# Nanobody edits against the lactose-specific PTS EIIA component

The target is the PTS system lactose-specific EIIA component from Enterococcaceae.

Target sequence: MSIEEISFNLISLGGESFSVMMEALDYSEKGDIKKQQELMNEAEKLMNKAHNFQTKLLTNEAQGNKNEINVLLIHAQDTLMNTILAATLIKKMCRMNERLLKLEGEE

Starting nanobody, numbered sequentially along the chain: QVQLVETGGGLVQPGGSLRLSCTASGFSSKIHTATWYRQAPGKQRELVAVIIVDLGSINYTDSVRGRFTISRDNTKNMVYLQMNSLKPEDTAVYYCNVNHSDSWGQGTQVTVSS

Backbone model:
């Protein structure tokens, strides 16, 4: 599998995971915890698939092969890091939304 | 289940243009990613272009960068591939996908020949 193929898959799977988590946050704002949890689980499966492609880069270098660094590979790494950060932040935001909805219901 | 219908292929001379369309239906969430693939005879299906909705990012393989443009119409669940400056090596069956679904359409044939 070429570096271009690995990079493209990292971008597409990592990016989809990010977009799915954004939808989960929308449902969290509406108080639909079931849908929010379903979408966060789907995002985790997508991230696991993306991680497998990241592992291929590491395996390639461990076998003595140099990964060519280009703009697409760099973008693949930034997409992956952005998605990891988003997972952490969105989980916290979902917890905050639960507290906000409880307080609003007490009015 | 996801259903994908590709249209817009045809026979075109080198240097010509085509616009491919993809109608997507049967998914339960919004479109998160839209992807175009192509498969030349005797080759494996390869990624061509991807659009990631919430990141606002668009990415192309090197062989098509600057010549192809992926886009979508969210109001109609339509995905497009504008193909300019076509080369004989772009000859393939083109497929779309949304949200990395397991479903595939029939594809649309693009033939670039003098």
């Amino acid at each position: 599998m070429s570096i271009e193929e690995i990079s493209f898959n990292l971008i597409s799977l990592g990016g989809e995971s990010f977009s799915v988590m954004m939808e989960a946050l929308d449902y969290s704002e509406k108080g639909d915890i079931k849908k929010q949890q379903e979408l966060m689980n789907e995002a985790e499966k997508l991230m696991n698939k993306a991680h497998n492609f990241q592992t291929k880069l590491l395996t390639n270098e461990a076998q003595g092969n140099k990964n060519e660094i280009n703009v697409l590979l760099i973008h693949a790494q930034d997409t992956l890091m952005n998605t990891i950060l988003a997972a952490t932040l969105i989980k916290k935001m979902c917890r905050m939304n639960e507290r906000l909805l409880k307080l609003e219901g007490e009015e | 289940q996801v259903q994908l219908v590709e249209t817009g292929g045809g026979l075109v001379q080198p240097g010509g243009s085509l616009r491919l369309s993809c109608t997507a239906s049967g998914f339960s969430s919004k479109i998160h990613t839209a992807t175009w693939y192509r498969q030349a005879p005797g080759k494996q299906r390869e990624l061509v272009a991807v659009i990631i909705v919430d990141l606002g990012s668009i990415n192309y393989t090197d062989s098509v960068r600057g010549r192809f443009t992926i886009s979508r119409d969210n109001t109609k669940n339509m995905v497009y591939l504008q193909m300019n400056s076509l080369k004989p090596e772009d000859t393939a069956v083109y497929y779309c996908n949304v949200n990395h679904s397991d479903s595939w359409g029939q594809g649309t044939q693009v033939t670039v020949s003098s």

All structures and binding effects described here are computed, and none has been measured.

## Trial 1: Ser29Asp/Val50Gly/Ser57Lys/His100Leu

The predicted grip of the Ser29Asp/Val50Gly/Ser57Lys/His100Leu variant loosens sharply. In CDR3, His100 hydrogen-bonds to target Ser12 and Glu16, whereas leucine cannot and instead rests against target Phe8, Asn9 and Ser12. Gly50 gives up valine's packing on Phe8 and Ser12, Asp29 and Lys57 find no stable partner, and the binder shifts. No single edit can be blamed, and the starting design remains the baseline.

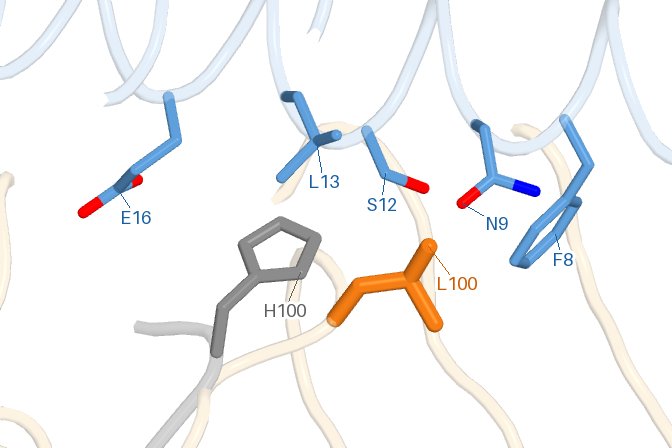
His100Leu is shown near target Phe8, Ser12 and Glu16, with the old side chain gray, the new one orange and target residues blue. These views use one predicted model apiece and draw its polar contacts as dashes; some don't hold up in repeat predictions, and the text doesn't count them.

## Trial 2: Lys30Thr/Thr33Lys/Leu55Phe/Asn99Asp

When modeled, Lys30Thr/Thr33Lys/Leu55Phe/Asn99Asp appears to impair binding severely. In the baseline, Lys30 lies against target Glu23, Thr33 hydrogen-bonds to target Glu16, Leu55 meets target Phe18, and Asn99 grazes Glu16. Removing a positive charge near Glu23 and adding a negative one near Glu16 could both be costly, but the variant cannot be placed reliably, so the cause stays open.

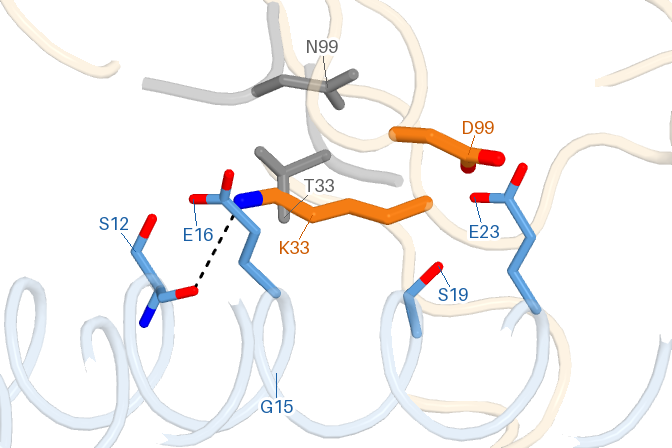
Thr33Lys and Asn99Asp are shown near target Ser12, Glu16 and Glu23.

## Trial 3: His32Val

His32Val yields a much looser predicted binder. In CDR1, His32 hydrogen-bonds to the side chains of target Ser19 and Glu23 and to the backbone of target Ser19 and Val20. The variant has no dependable bound structure. Valine is probably too short and nonpolar to replace those interactions.

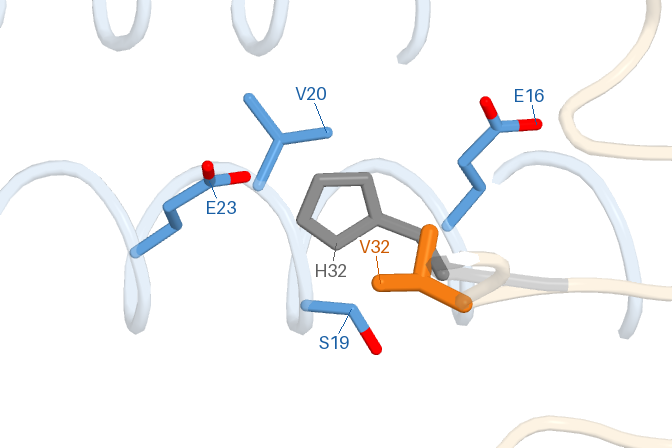
His32Val is shown near target Ser19, Val20 and Glu23.

## Trial 4: Asp54His/Asn99Gln

The computed effect of Asp54His/Asn99Gln is a decrease in binding. In CDR2, His54 keeps aspartate's contacts with target Phe18, Ser19 and Met22, while Gln99 only brushes target Glu16 and Glu23. Binder Thr33 gains a hydrogen bond to Ser19, but His32 loses its bond to that side chain and its packing on Ser19 and target Val20. The cost may therefore be indirect, through a disturbed CDR1.

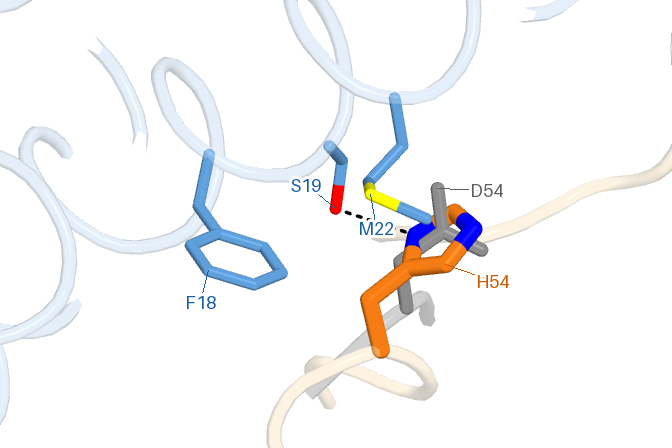
Asp54His is shown near target Phe18, Ser19 and Met22.

## Trial 5: Asn99Phe

In silico, Asn99Phe looks like a major downgrade. Binder Asn99 makes only glancing contact with target Glu16, and the variant settles into no reliable position. So small a contact does not explain the loss, although a bulky ring might crowd the interface or reshape CDR3.

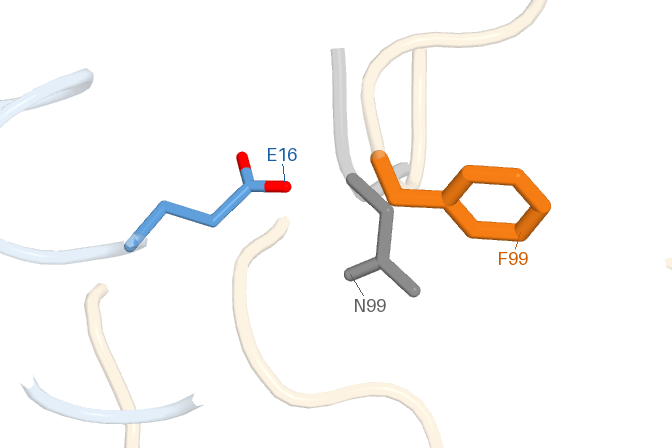
Asn99Phe is shown near target Glu16, with the variant laid onto the earlier design's pose.

## Trial 6: Asn59Gln

The modeled grip of the Asn59Gln variant neither tightens nor loosens appreciably. Glutamine preserves this CDR2 position's hydrogen bond to target His75 and its packing on target Ile11, and adds packing on target Phe8 and His75. The longer amide seems tolerated without benefit, and Asn59 stays.

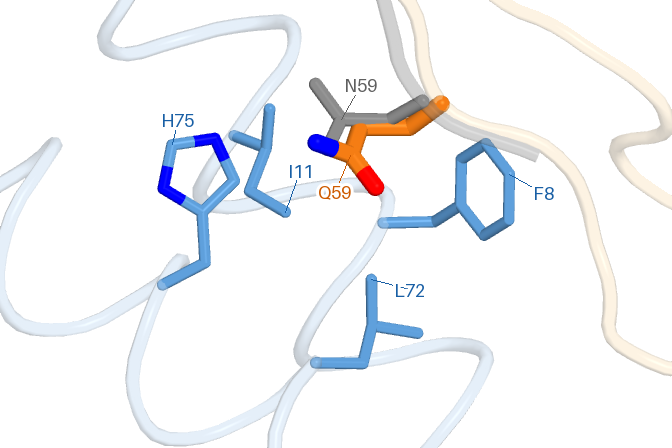
Asn59Gln is shown near target Phe8, Ile11 and His75.

## Trial 7: Ser57Asp

Ser57Asp is predicted to enhance binding. Ser57 in CDR2 scarcely reaches target His75, whereas aspartate packs against it and forms a hydrogen bond. A carboxylate is a good partner for a histidine ring, which plausibly outweighs the loss of binder Asn59's bond to His75 and of Asp54's contact with target Met22. This variant becomes the baseline.

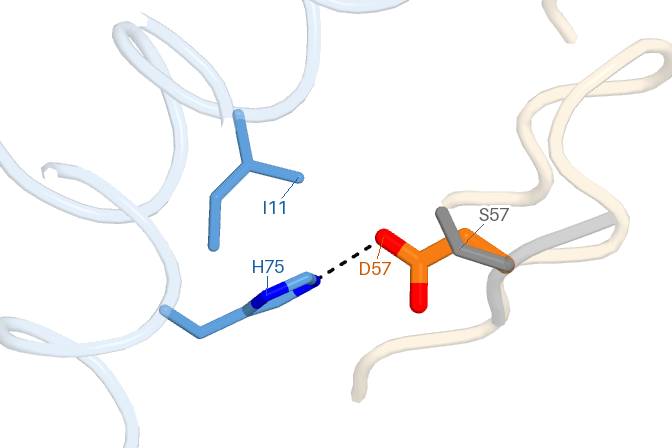
Ser57Asp is shown near target Ile11 and His75.

## Trial 8: His32Arg/Val50His/Asp54Leu/Leu55Tyr

Applied to the baseline, His32Arg/Val50His/Asp54Leu/Leu55Tyr yields a tighter predicted binder. Arg32 replaces histidine's hydrogen bonds with salt bridges to target Glu16, Glu23 and Glu42, and still packs against target Ser19 and Val20. A long, positive side chain is a natural match for this acidic patch.

His50 adds target Ile11 to valine's contacts with Phe8 and Ser12. Leu54 forgoes the hydrogen bond to Ser19 but covers nonpolar target Phe18 and Met22, while Tyr55 meets Phe18 as leucine did. The gain belongs to the group, and all four edits enter the baseline.

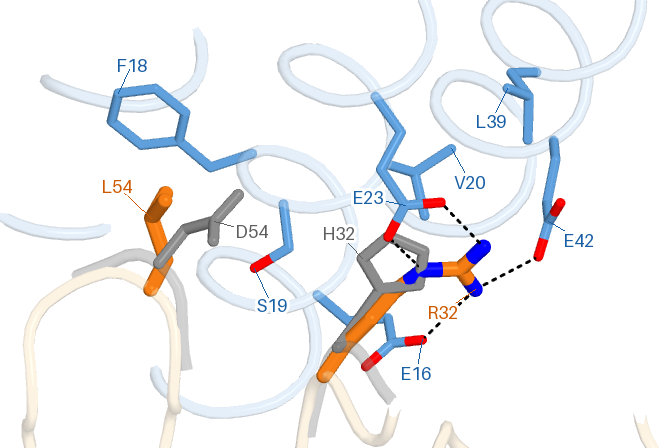
His32Arg and Asp54Leu are shown near target Glu16, Phe18, Ser19, Glu23 and Glu42.

## Trial 9: Arg32Gly/Ile52Leu

The predicted change for Arg32Gly/Ile52Leu is a large decrease in binding. Gly32 loses the salt bridges and only skims target Glu16, while Leu52 in CDR2 retains isoleucine's contacts with target Ile11, Ser12 and Gly15. The binder shifts, forming new hydrogen bonds from residues 28 to 30 but pulling His50 off Ile11 and Ser12. Losing arginine is the likelier cause, though it is not isolated.

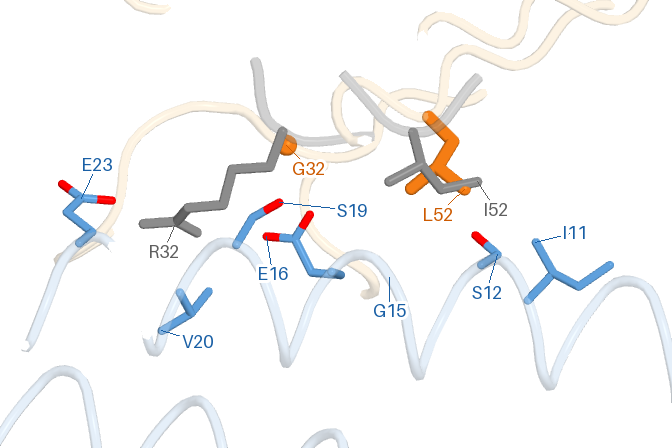
Arg32Gly and Ile52Leu are shown near target Ile11, Gly15, Glu16 and Glu23.

## Trial 10: Arg32Ala/Ile52His/Leu54Asn/Asp57Pro

Computationally, Arg32Ala/Ile52His/Leu54Asn/Asp57Pro looks like a steep downgrade. No trustworthy complex emerges, so only the chemistry offers clues. Alanine cannot bridge the target glutamates, and proline cannot replace aspartate's bond to target His75. Histidine and asparagine also put polar groups where nonpolar side chains met target Ile11 and Phe18.

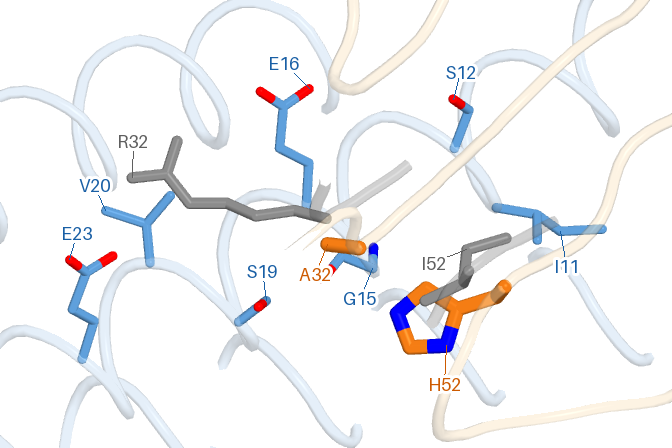
Arg32Ala and Ile52His are shown near target Ile11, Gly15, Glu16 and Glu23.

## Trial 11: Asp57Trp

The expected grip of the Asp57Trp variant loosens greatly. The edit removes the carboxylate bonded to target His75, and the binder's placement becomes uncertain. Since serine allowed a bound structure with almost no contact here, tryptophan's bulk probably adds to the cost of the lost bond.

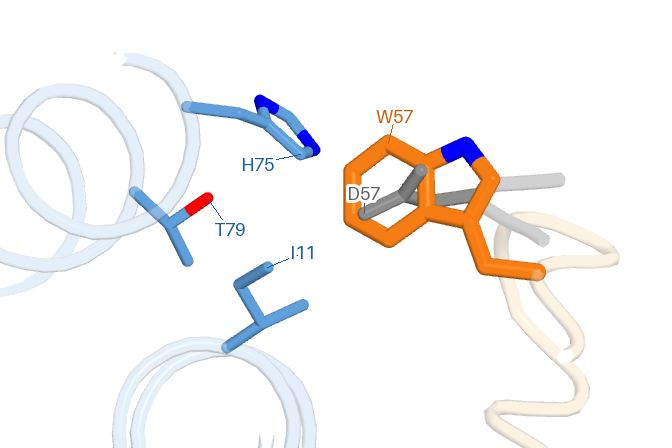
Asp57Trp is shown near target Ile11, His75 and Thr79.

## Trial 12: Thr33Val/Tyr55Asn

In the model, Thr33Val/Tyr55Asn appears to enhance binding. Valine, similar in shape to threonine, drops the CDR1 hydrogen bond to target Glu16 but packs against both Glu16 and target Ser12. Asn55 gives up tyrosine's contact with target Phe18 and gains no lasting replacement. Both lost interactions thus seem dispensable, although the contacts do not establish which edit helps. The pair joins the baseline.

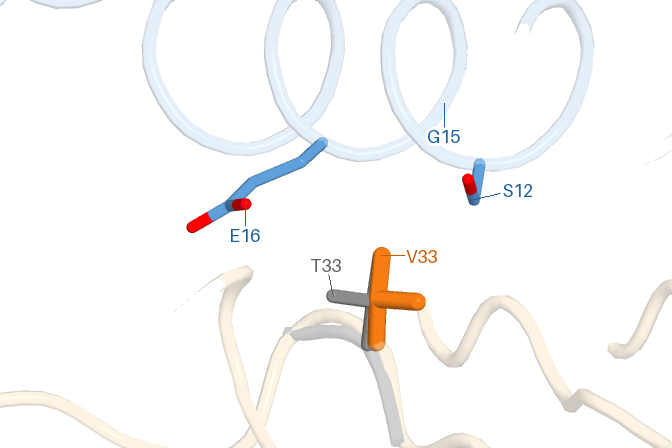
Thr33Val is shown near target Ser12, Gly15 and Glu16.

## Trial 13: Ser29Phe/Ile52Ala/Asp57Glu/His100Tyr

Ser29Phe/Ile52Ala/Asp57Glu/His100Tyr gives a far looser predicted binder, whose position cannot be determined with confidence. Ser29 has no stable contact to lose. Ala52 removes much of the side chain covering target Ile11 and Gly15, Glu57 lengthens the partner of target His75, and Tyr100 puts a larger ring where histidine bonded to target Ser12 and Glu16. Any of these could contribute.

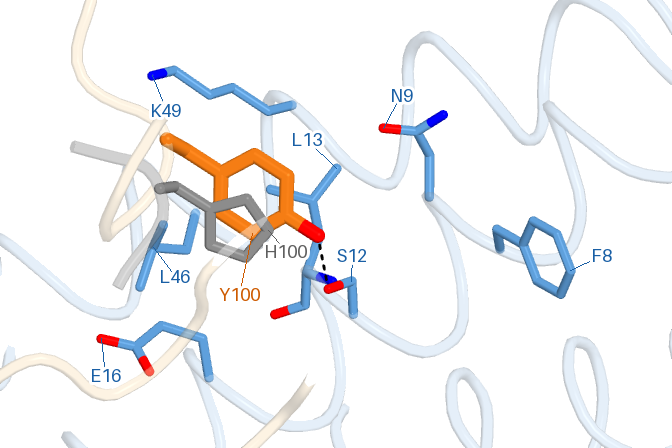
His100Tyr is shown near target Ser12, Leu13 and Glu16.

## Trial 14: Ser29Asp/Arg32Ser/Ile52Val/Leu54Asn

For Ser29Asp/Arg32Ser/Ile52Val/Leu54Asn, the computed change is a large fall in binding. Asp29 brings a negative charge close to target Glu23 and Glu42, while Ser32 loses the salt bridges to target Glu16 and Glu23. Val52 keeps target Gly15 but no longer reaches Ile11 or Ser12, and Asn54 makes only faint contact around target Phe18. Charge repulsion and thinner packing probably act together.

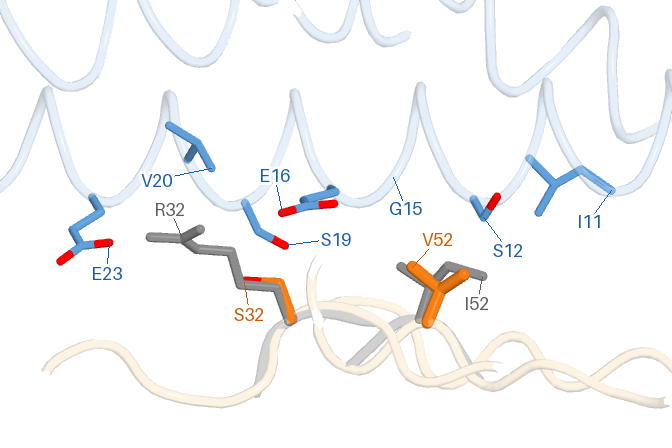
Arg32Ser and Ile52Val are shown near target Ile11, Gly15, Glu16 and Glu23.

## Trial 15: Val33Thr/His50Val/Leu54Asp/Asp57Ser

Checked in silico, Val33Thr/His50Val/Leu54Asp/Asp57Ser looks like a substantial downgrade. Each edit restores a starting residue. Val50 loses target Ile11, and Asp54 trades target Phe18 and Met22 for a hydrogen bond to Ser19. Ser57 bonds to target His75 without packing against it, while Thr33 keeps valine's contacts. Arg32 is still present, so it appears insufficient without the surrounding packing.

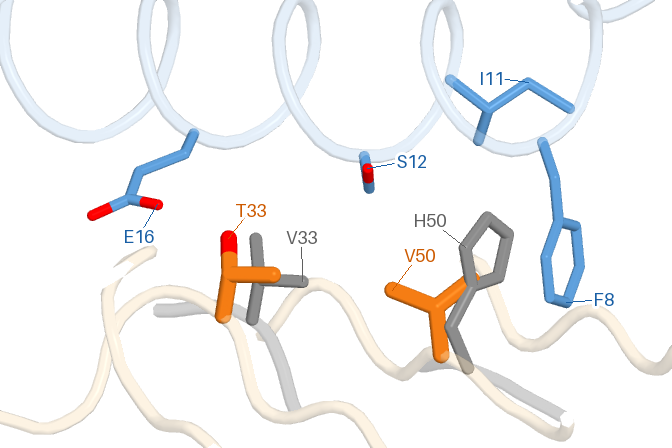
His50Val and Val33Thr are shown near target Phe8, Ile11, Ser12 and Glu16.

## Trial 16: Ile52Phe

The predicted grip of the Ile52Phe variant loosens markedly. Phenylalanine touches the same target residues as isoleucine: Ile11, Ser12 and Gly15. However, binder Val33 loses target Ser12, and framework Leu47 loses target Glu5. The larger ring may hold its neighbors away from the target, and Ile52 is retained.

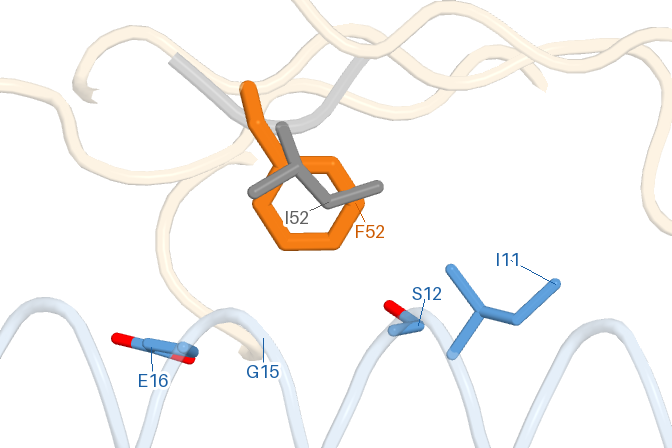
Ile52Phe is shown near target Ile11, Ser12 and Gly15.

## The resulting design

The best design is the baseline from trial 12, which differs from the start by His32Arg/Thr33Val/Val50His/Asp54Leu/Leu55Asn/Ser57Asp. It is predicted to bind far better than the starting nanobody, with a confidently modeled interface.

Final sequence: QVQLVETGGGLVQPGGSLRLSCTASGFSSKIRVATWYRQAPGKQRELVAHIIVLNGDINYTDSVRGRFTISRDNTKNMVYLQMNSLKPEDTAVYYCNVNHSDSWGQGTQVTVSS

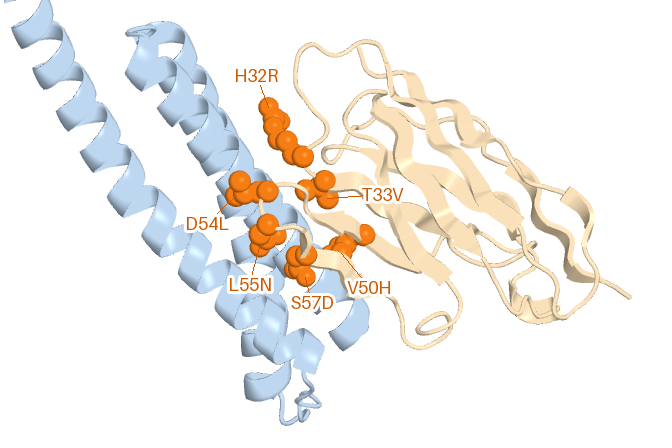
The whole final complex is shown with the target pale blue, the binder pale orange and side chains that differ from the start as orange spheres.

## What this target wants from a binder

The predictions favor a binder that follows the target's helical surface from Glu4 to Glu23 and also reaches His75. At the acidic patch around target Glu16 and Glu23, they favor a long, positive side chain, supplied by binder Arg32. At target His75 they favor a short hydrogen-bond acceptor, and Asp57 is the only gain isolated by a single edit.

Between these sites, the models favor close packing by medium-sized side chains: binder Val33 on target Ser12 and Glu16, His50 on Phe8 and Ile11, Ile52 over Gly15, and Leu54 on Phe18 and Met22. Binder His100 adds hydrogen bonds to Ser12 and Glu16, though it is never changed alone. Framework Leu47 and Thr61 help cover target Phe8, and position 55 appears to need no contact.

The predictions argue against large aromatic residues at binder positions 52, 57 and 99, and against small residues at 32. With less certainty, because these edits come only in groups, they also disfavor shortening Ile52 and placing acidic side chains beside the target's glutamates.